Student: The target is a GAF domain-containing protein from Rhodobacterales, and its site spans a few strands and the neighboring loops and helices.

The target sequence is: MFFADLHEDVGGRLFTITVLDRQAGLARRVYSSDPEAYPVSGTKPMAQGAWTQMVIDRGETFVANTVAEFAIYFADHALIESLGCKSALNMPILNDEQVIGTVNVLDEEHYFSPDRVRICQSAIRHRHKELIAVLQALAP

The starting design, a 75-residue minibinder, is: MKKTKEEIREFLSKFFVEFPKEIQRALFSESLEEQRELLKKVYEIFKKEYKKEFGEELEDFTFEEFEEILNQHPI

This is the structural model for those sequences.
């Protein structure tokens, strides 16, 4: 399936994809490599705060290479750490200069070097058109 | 001694580990109305767990603050 193929290209011990309905202010997880801990069901309100301003409003990539770094932004940081993950990458997916979703990649401490981030971003860019089409079809 | 917001947030993260199904069901519910109802129930559980752990009532930490923190779930 497309999302599983994308996960293989991008990497990450934990990999999720979120689609947004910005008019409704809702987010929905549409893929999870660990559906027991991070299920794909329902919708939730989009969070407010610095992370959302950075990633959603400005379309900037978020990188944290230690638990202490992402714990500021992730209420579930202890759950993430319990799964063996100590770094996080959130890549916004833009359509017409608006973020329509995120690809989220988590792995061991210090996994996301600048080179690793560029590799992950390149994998997303390579599949950009197909990813946009799939996310639009899954939007709430 | 009154806990700081940072200490409450840290305890909330551990609460997430202990009650993952209850939290996930509340966060990803079928409607905003249902979400608020489920999150209020989770907040009551959180207050009980807080009292059990620290031997004091949770103070200066509202349901609205609880709700906002739990929605900081970027993955």
């Amino acid at each position: 399936m497309f999302f599983a193929d994308l996960h293989e290209d991008v990497g990450g011990r934990l990999f999720t994809i979120t689609v947004l309905d910005r008019q409704a202010g809702l987010a929905r997880r549409v893929y999870s490599s660990d559906p027991e801990a991070y299920p794909v069901s329902g919708t939730k309100p989009m969070a407010q705060g610095a992370w959302t301003q950075m990633v959603i409003d400005r379309g900037e990539t978020f990188v944290a290479n230690t638990v202490a770094e992402f714990a500021i932004y992730f209420a579930d940081h202890a759950l993430i750490e319990s799964l063996g993950c100590k770094s996080a990458l959130n890549m916004p997916i833009l359509n017409d200069e608006q973020v329509i979703g995120t690809v989220n990649v988590l792995d061991e401490e210090h996994y996301f070097s600048p080179d690793r981030v560029r590799i992950c971003q390149s994998a997303i860019r390579h599949r950009h058109k197909e990813l946009i089409a799939v996310l639009q079809a899954l939007a709430p | 001694m009154k806990k700081t917001k940072e200490e409450i947030r840290e305890f909330l993260s551990k609460f997430f580990v202990e009650f993952p199904k209850e939290i996930q069901r509340a966060l990803f519910s079928e409607s905003l109305e249902e979400q608020r109802e489920l999150l209020k129930k989770v907040y009551e559980i959180f207050k009980k767990e807080y009292k059990k752990e620290f031997g004091e009532e949770l103070e200066d930490f509202t349901f609205e603050e609880f709700e906002e923190i739990l929605n900081q779930h970027p993955i």

How do they meet?

Tutor: All structures and outcomes here are computed predictions, not experimental measurements. The binder's first helix lies along target residues A71 to L79, its middle meets the target's A37 to P45 loop, and its tail reaches the target's strands.

Student: The first step combines F28E, N71I and I75M. Binder F28 rests against target R29 and G42 to K44, and N71 makes a backbone hydrogen bond to target K44. I75 sits among target Y38, I80, N104 and L106. What happens?

Tutor: The predicted effect is strongly negative, so the start remains the working design. No reliable pose emerges. Trading an aromatic ring for a charge may cost packing, but the three changes cannot be separated.

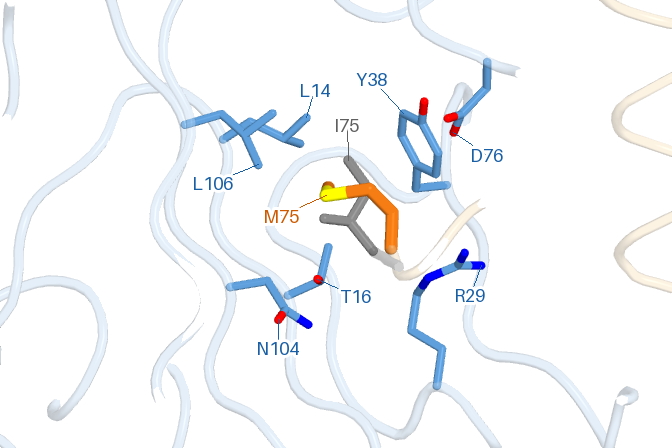
I75M is shown near target T16, R29, Y38 and L106, with the old side chain gray, the new one orange and target residues blue. The close-ups each come from a single predicted structure, whose polar contacts are dashed; some don't hold up in repeat predictions, and the text doesn't count them.

Student: What about Q35R, in the third helix, where the glutamine touches target P45?

Tutor: It ranks higher and is carried forward. Arginine still touches P45, while binder L32 gains target L26, the backbone of binder P74 bonds to target N90, and some packing elsewhere is lost. The benefit may come from a small resettling of the interface.

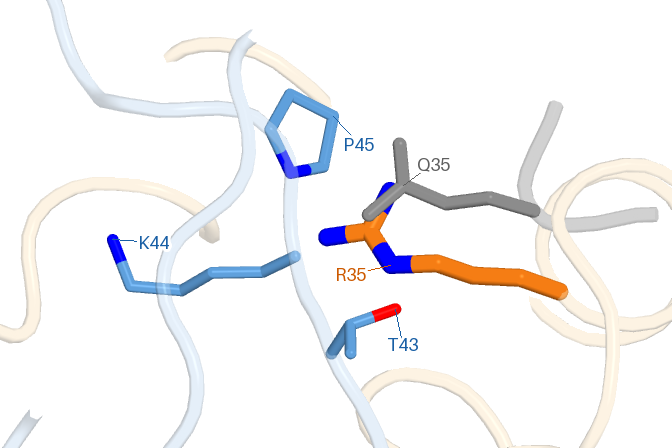
Q35R is shown beside target T43, K44 and P45.

Student: Next come F28W and N71F. Binder F28, in a loop, now lies against target R29, P39 and S41, and N71, in the fourth helix, has its backbone bond to target K44.

Tutor: The pair is predicted to boost binding greatly, and both join the working design. W28 covers target A27, R28, R29, T43 and K44. F71 keeps the backbone bond and adds packing against target P45 and A47, while binder S29 and R35 gain hydrogen bonds to the backbone of target T43. Larger rings plausibly bury more surface, though this step cannot divide the credit.

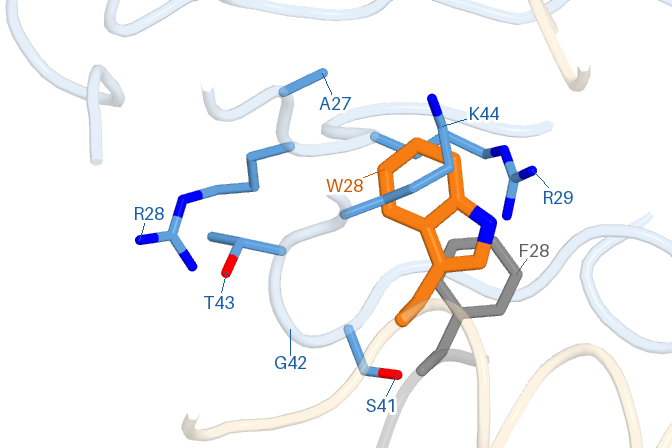
F28W is shown with target A27 to R29 and S41 to K44.

Student: And I75V, at the binder's tip? The isoleucine contacts target Y38, I80, N104 and L106, with its backbone bonded to target T16 and R29.

Tutor: It is predicted to be neutral, and isoleucine stays. Valine keeps the backbone bonds and trades target I80 and N104 for target F74. This largely hydrophobic pocket seems to accept either branched side chain.

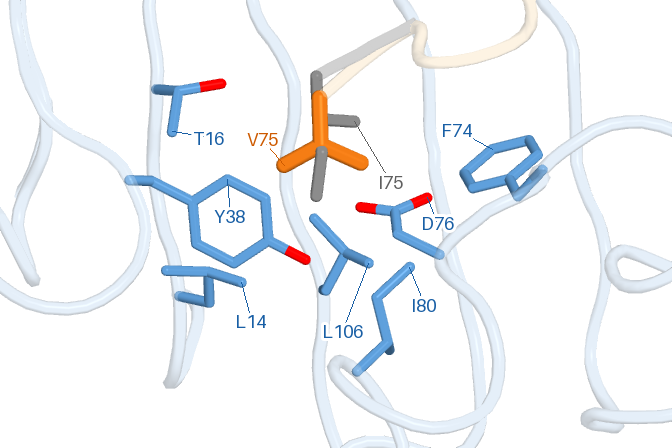
I75V is shown among target Y38, F74, I80 and L106.

Student: In the first helix, binder F16 leans on target D76 and L79. How does F16W fare?

Tutor: It is favored by the calculation and is kept. Tryptophan has the same partners, so the contacts alone do not explain the gain. Its broader ring may cover them more fully.

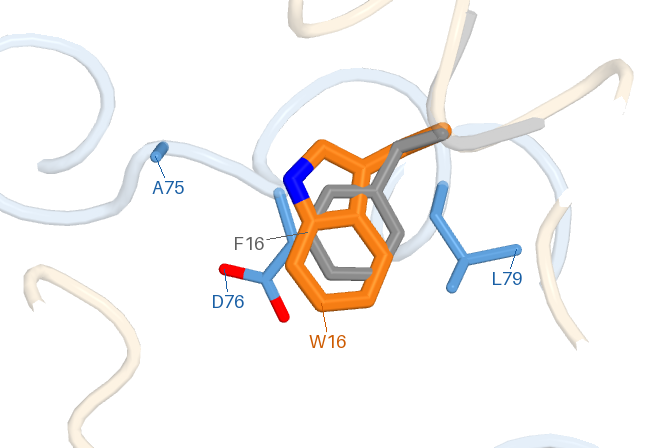
F16W is shown against target A75, D76 and L79.

Student: Binder I69, in the fourth helix, only grazes target A75. What does I69V do?

Tutor: The ranking is about the same, so I69 remains. Valine brushes A75 just as lightly, suggesting that the extra carbon does little at the interface.

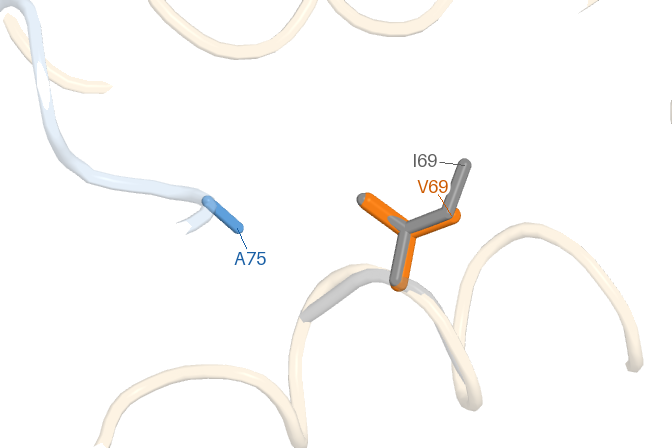
I69V is shown near target A75.

Student: Binder E30, in a loop, makes only glancing contact with target G42. What about E30Q?

Tutor: It is predicted to be strongly deleterious and is dropped. The binder can no longer be placed with confidence, which so faint a contact does not explain. Glutamine has nearly the same shape, so the negative charge may matter, perhaps to the binder's own structure.

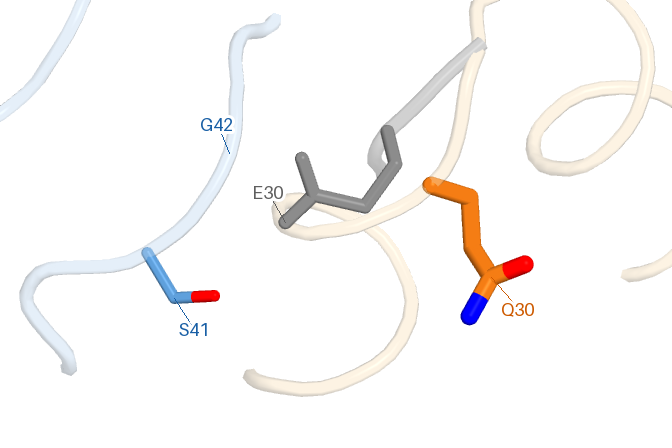
E30Q is shown near target S41 and G42, with the variant laid onto the earlier design's pose.

Student: What if I75R puts arginine where the isoleucine meets target Y38, I80, N104 and L106?

Tutor: That ranks far lower, and I75 is retained. Arginine forms a salt bridge with target D76 but loses target Y38 and L106, along with the backbone bond to target T16. An ion pair apparently cannot repay the lost packing and the cost of bringing a charge into this pocket.

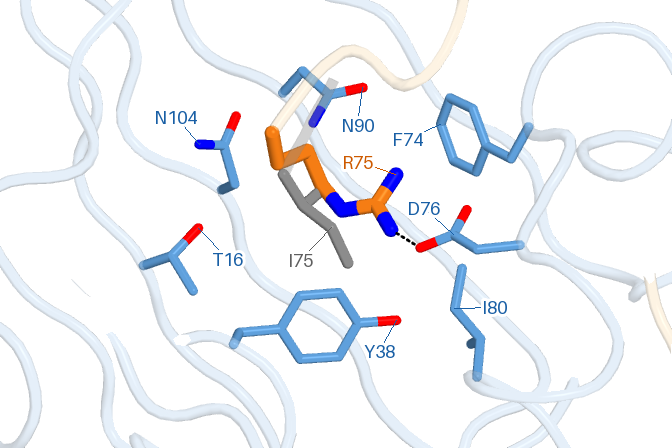
I75R is shown among target T16, Y38, D76, I80 and N104.

Student: W28F restores the original residue where tryptophan spans target A27 to R29, T43 and K44. What follows?

Tutor: It is predicted to diminish binding, so W28 stays. Phenylalanine touches only the target loop from S41 to K44, and binder Q24 loses its bond to target A37. This isolates a contribution from tryptophan, probably because it bridges strand and loop more fully.

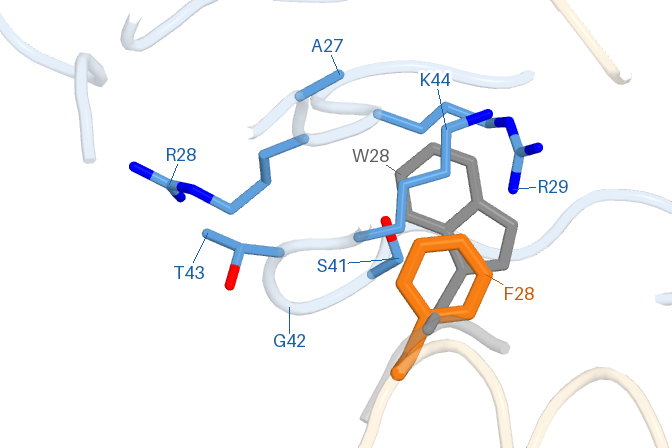
W28F is shown with target A27 to R29 and S41 to K44.

Student: Now E67R comes with P74G. Binder E67, in the fourth helix, has no lasting target contact. Binder P74, in the tail, nestles against target W51 and F74, with a backbone bond to target N90.

Tutor: The pair is strongly disfavored by the calculation, and neither is adopted. There is no dependable pose to interpret. The charge reversal, the more flexible tail or their combination could be responsible.

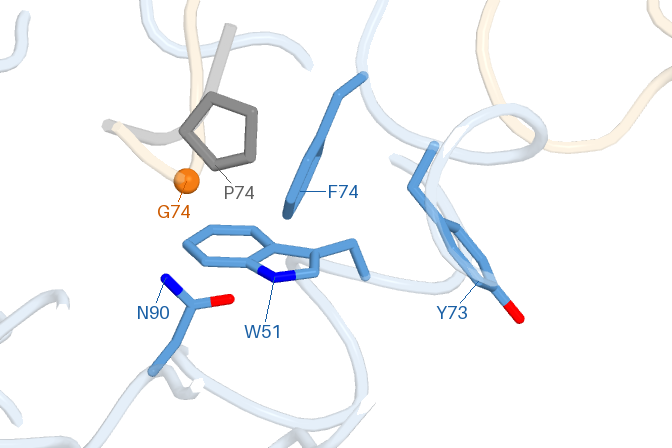
P74G is shown near target W51, Y73, F74 and N90.

Student: Binder Q72, also in the tail, bonds backbone to backbone with target A75. How does Q72F do?

Tutor: The predicted effect is strongly negative, and Q72 stays. Phenylalanine keeps that bond and even adds contact with target A47, Q48 and G49, so the contacts leave the result unexplained. Touching more of the target need not improve a design.

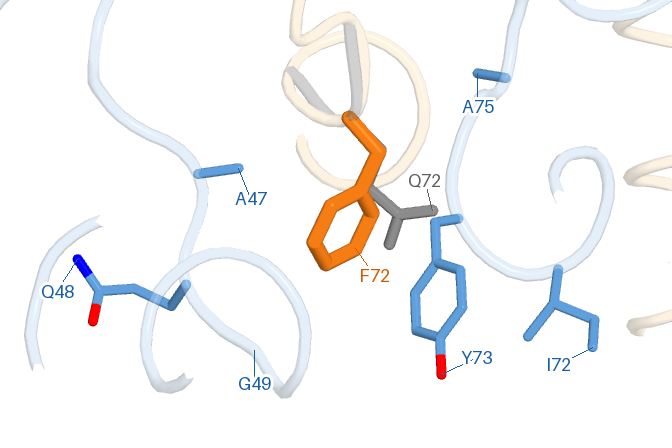
Q72F is shown with target A47, Q48, G49 and A75.

Student: Its neighbor H73 hydrogen bonds to target R29 and D76 and lies against target Y38 and K44. What about H73L?

Tutor: It ranks far lower and is set aside. Leucine touches target D76 and bonds to target K44 through its backbone, but the histidine's hydrogen bonds are gone. The pose shifts, and binder R9 and E10 lose their bonds to target A71, I72 and H77. This charged patch probably suits a polar side chain.

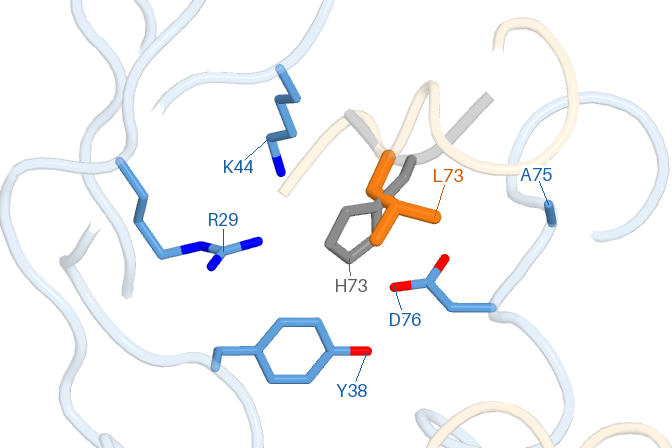
H73L is shown among target R29, Y38, K44 and D76.

Student: Suppose H73F replaces that same histidine, together with L27Q in the second helix, where the leucine rests on target K44?

Tutor: Together they are predicted to diminish binding sharply, leaving the working design unchanged. F73 contacts target K44 and D76 without the histidine's hydrogen bonds, Q27 merely skims target T43, and binder W28 loses target A27 and R28. A nonpolar residue at 73 may again be a poor match, but L27Q could also contribute.

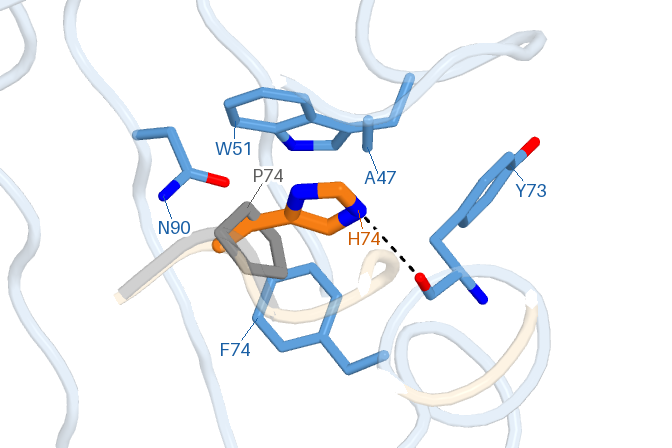
P74H is shown near target W51, Y73, F74 and N90.

Student: That change, P74H, is a separate step that comes just before the L27Q and H73F pair, from the same working design. The proline touches target W51 and F74. How does it compare?

Tutor: P74H is predicted to be neutral, so proline stays. Histidine keeps those contacts and the backbone bond to target N90, and adds a bond to the backbone of target Y73, while binder I75 loses its bond to target T16. Gains and losses may cancel, unlike in the L27Q and H73F pair.

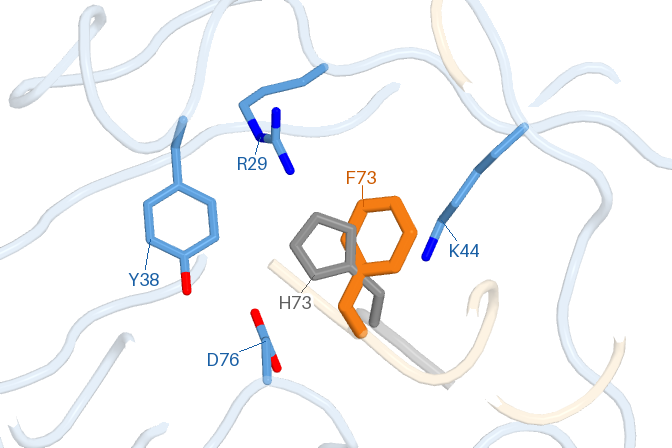
H73F is shown among target R29, Y38, K44 and D76.

Student: Another step combines E65D, H73T and P74G. Binder E65, in the fourth helix, has no persistent target contact, H73 bonds to target R29 and D76, and P74 meets target W51 and F74.

Tutor: The combination is predicted to be beneficial, and all three enter the working design. T73 hydrogen bonds to target K44 and touches target D76. G74 gives up the proline's packing but keeps the bond to target N90, D65 still has no steady partner, and binder W16 gains target A75. Threonine may satisfy the polar patch while glycine lets the tail adjust, though no single change can be credited. Evidently P74G is tolerable in some company, despite its result with E67R.

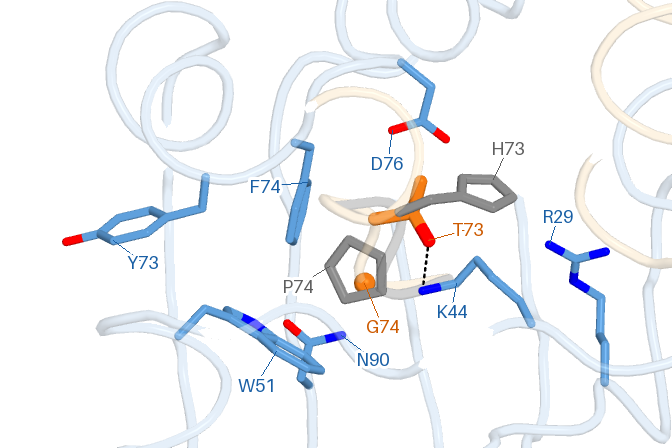
H73T and P74G are shown with target K44, W51, F74, D76 and N90.

Student: Binder R35 touches target P45 and bonds to the backbone of target T43. What does R35M do?

Tutor: It is predicted to be neutral, and R35 remains. Methionine loses the hydrogen bond but keeps P45, which binder L32 now also touches. A long side chain may matter more here than the charge.

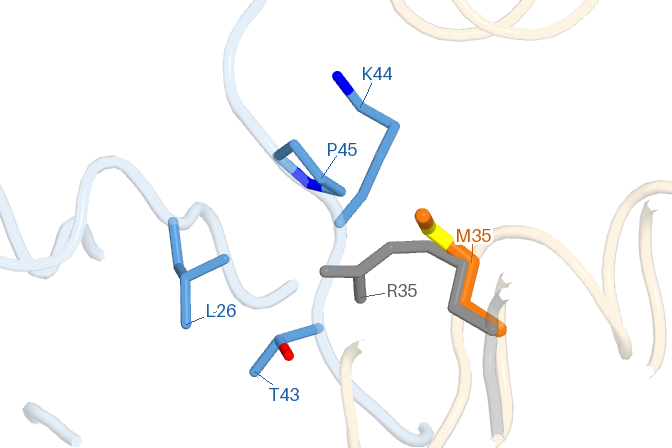
R35M is shown beside target L26, T43, K44 and P45.

Student: Which design ranks highest overall?

Tutor: The one carrying F16W, F28W, Q35R, E65D, N71F, H73T and P74G. It ranks far higher than the start, and its interface is predicted with confidence.

Its sequence is: MKKTKEEIREFLSKFWVEFPKEIQRALWSESLEERRELLKKVYEIFKKEYKKEFGEELEDFTFEDFEEILFQTGI

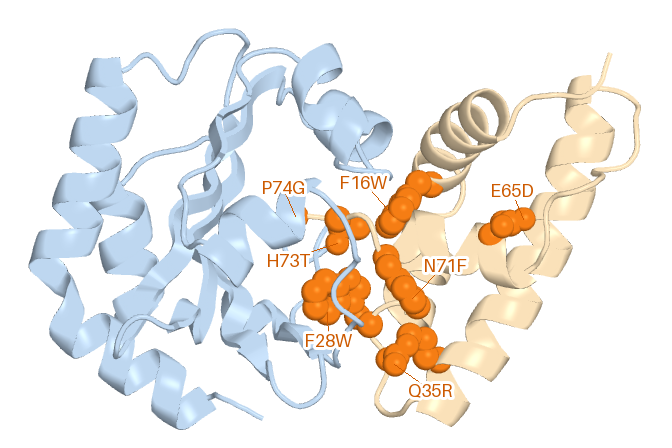
The whole final complex is shown with the target pale blue, the binder pale orange and side chains that differ from the start as orange spheres.

Student: So what does this target want from a binder?

Tutor: The predictions favor tryptophan at binder position 28, bridging the target's strand and loop, and at 16, over target D76 and L79, beside the hydrogen bonds of binder R9, E10 and S13. They favor a long side chain at 35 against target P45. Binder F71 also meets P45, though its own contribution is never isolated.

In the binder's tail, they favor backbone hydrogen bonds to the target, a polar residue such as threonine or histidine at 73, and isoleucine or valine at 75, while 74 is more permissive. They disfavor arginine at 75, bulky nonpolar residues at 73, phenylalanine at 72, and glutamine in place of E30, however little that glutamate touches the target.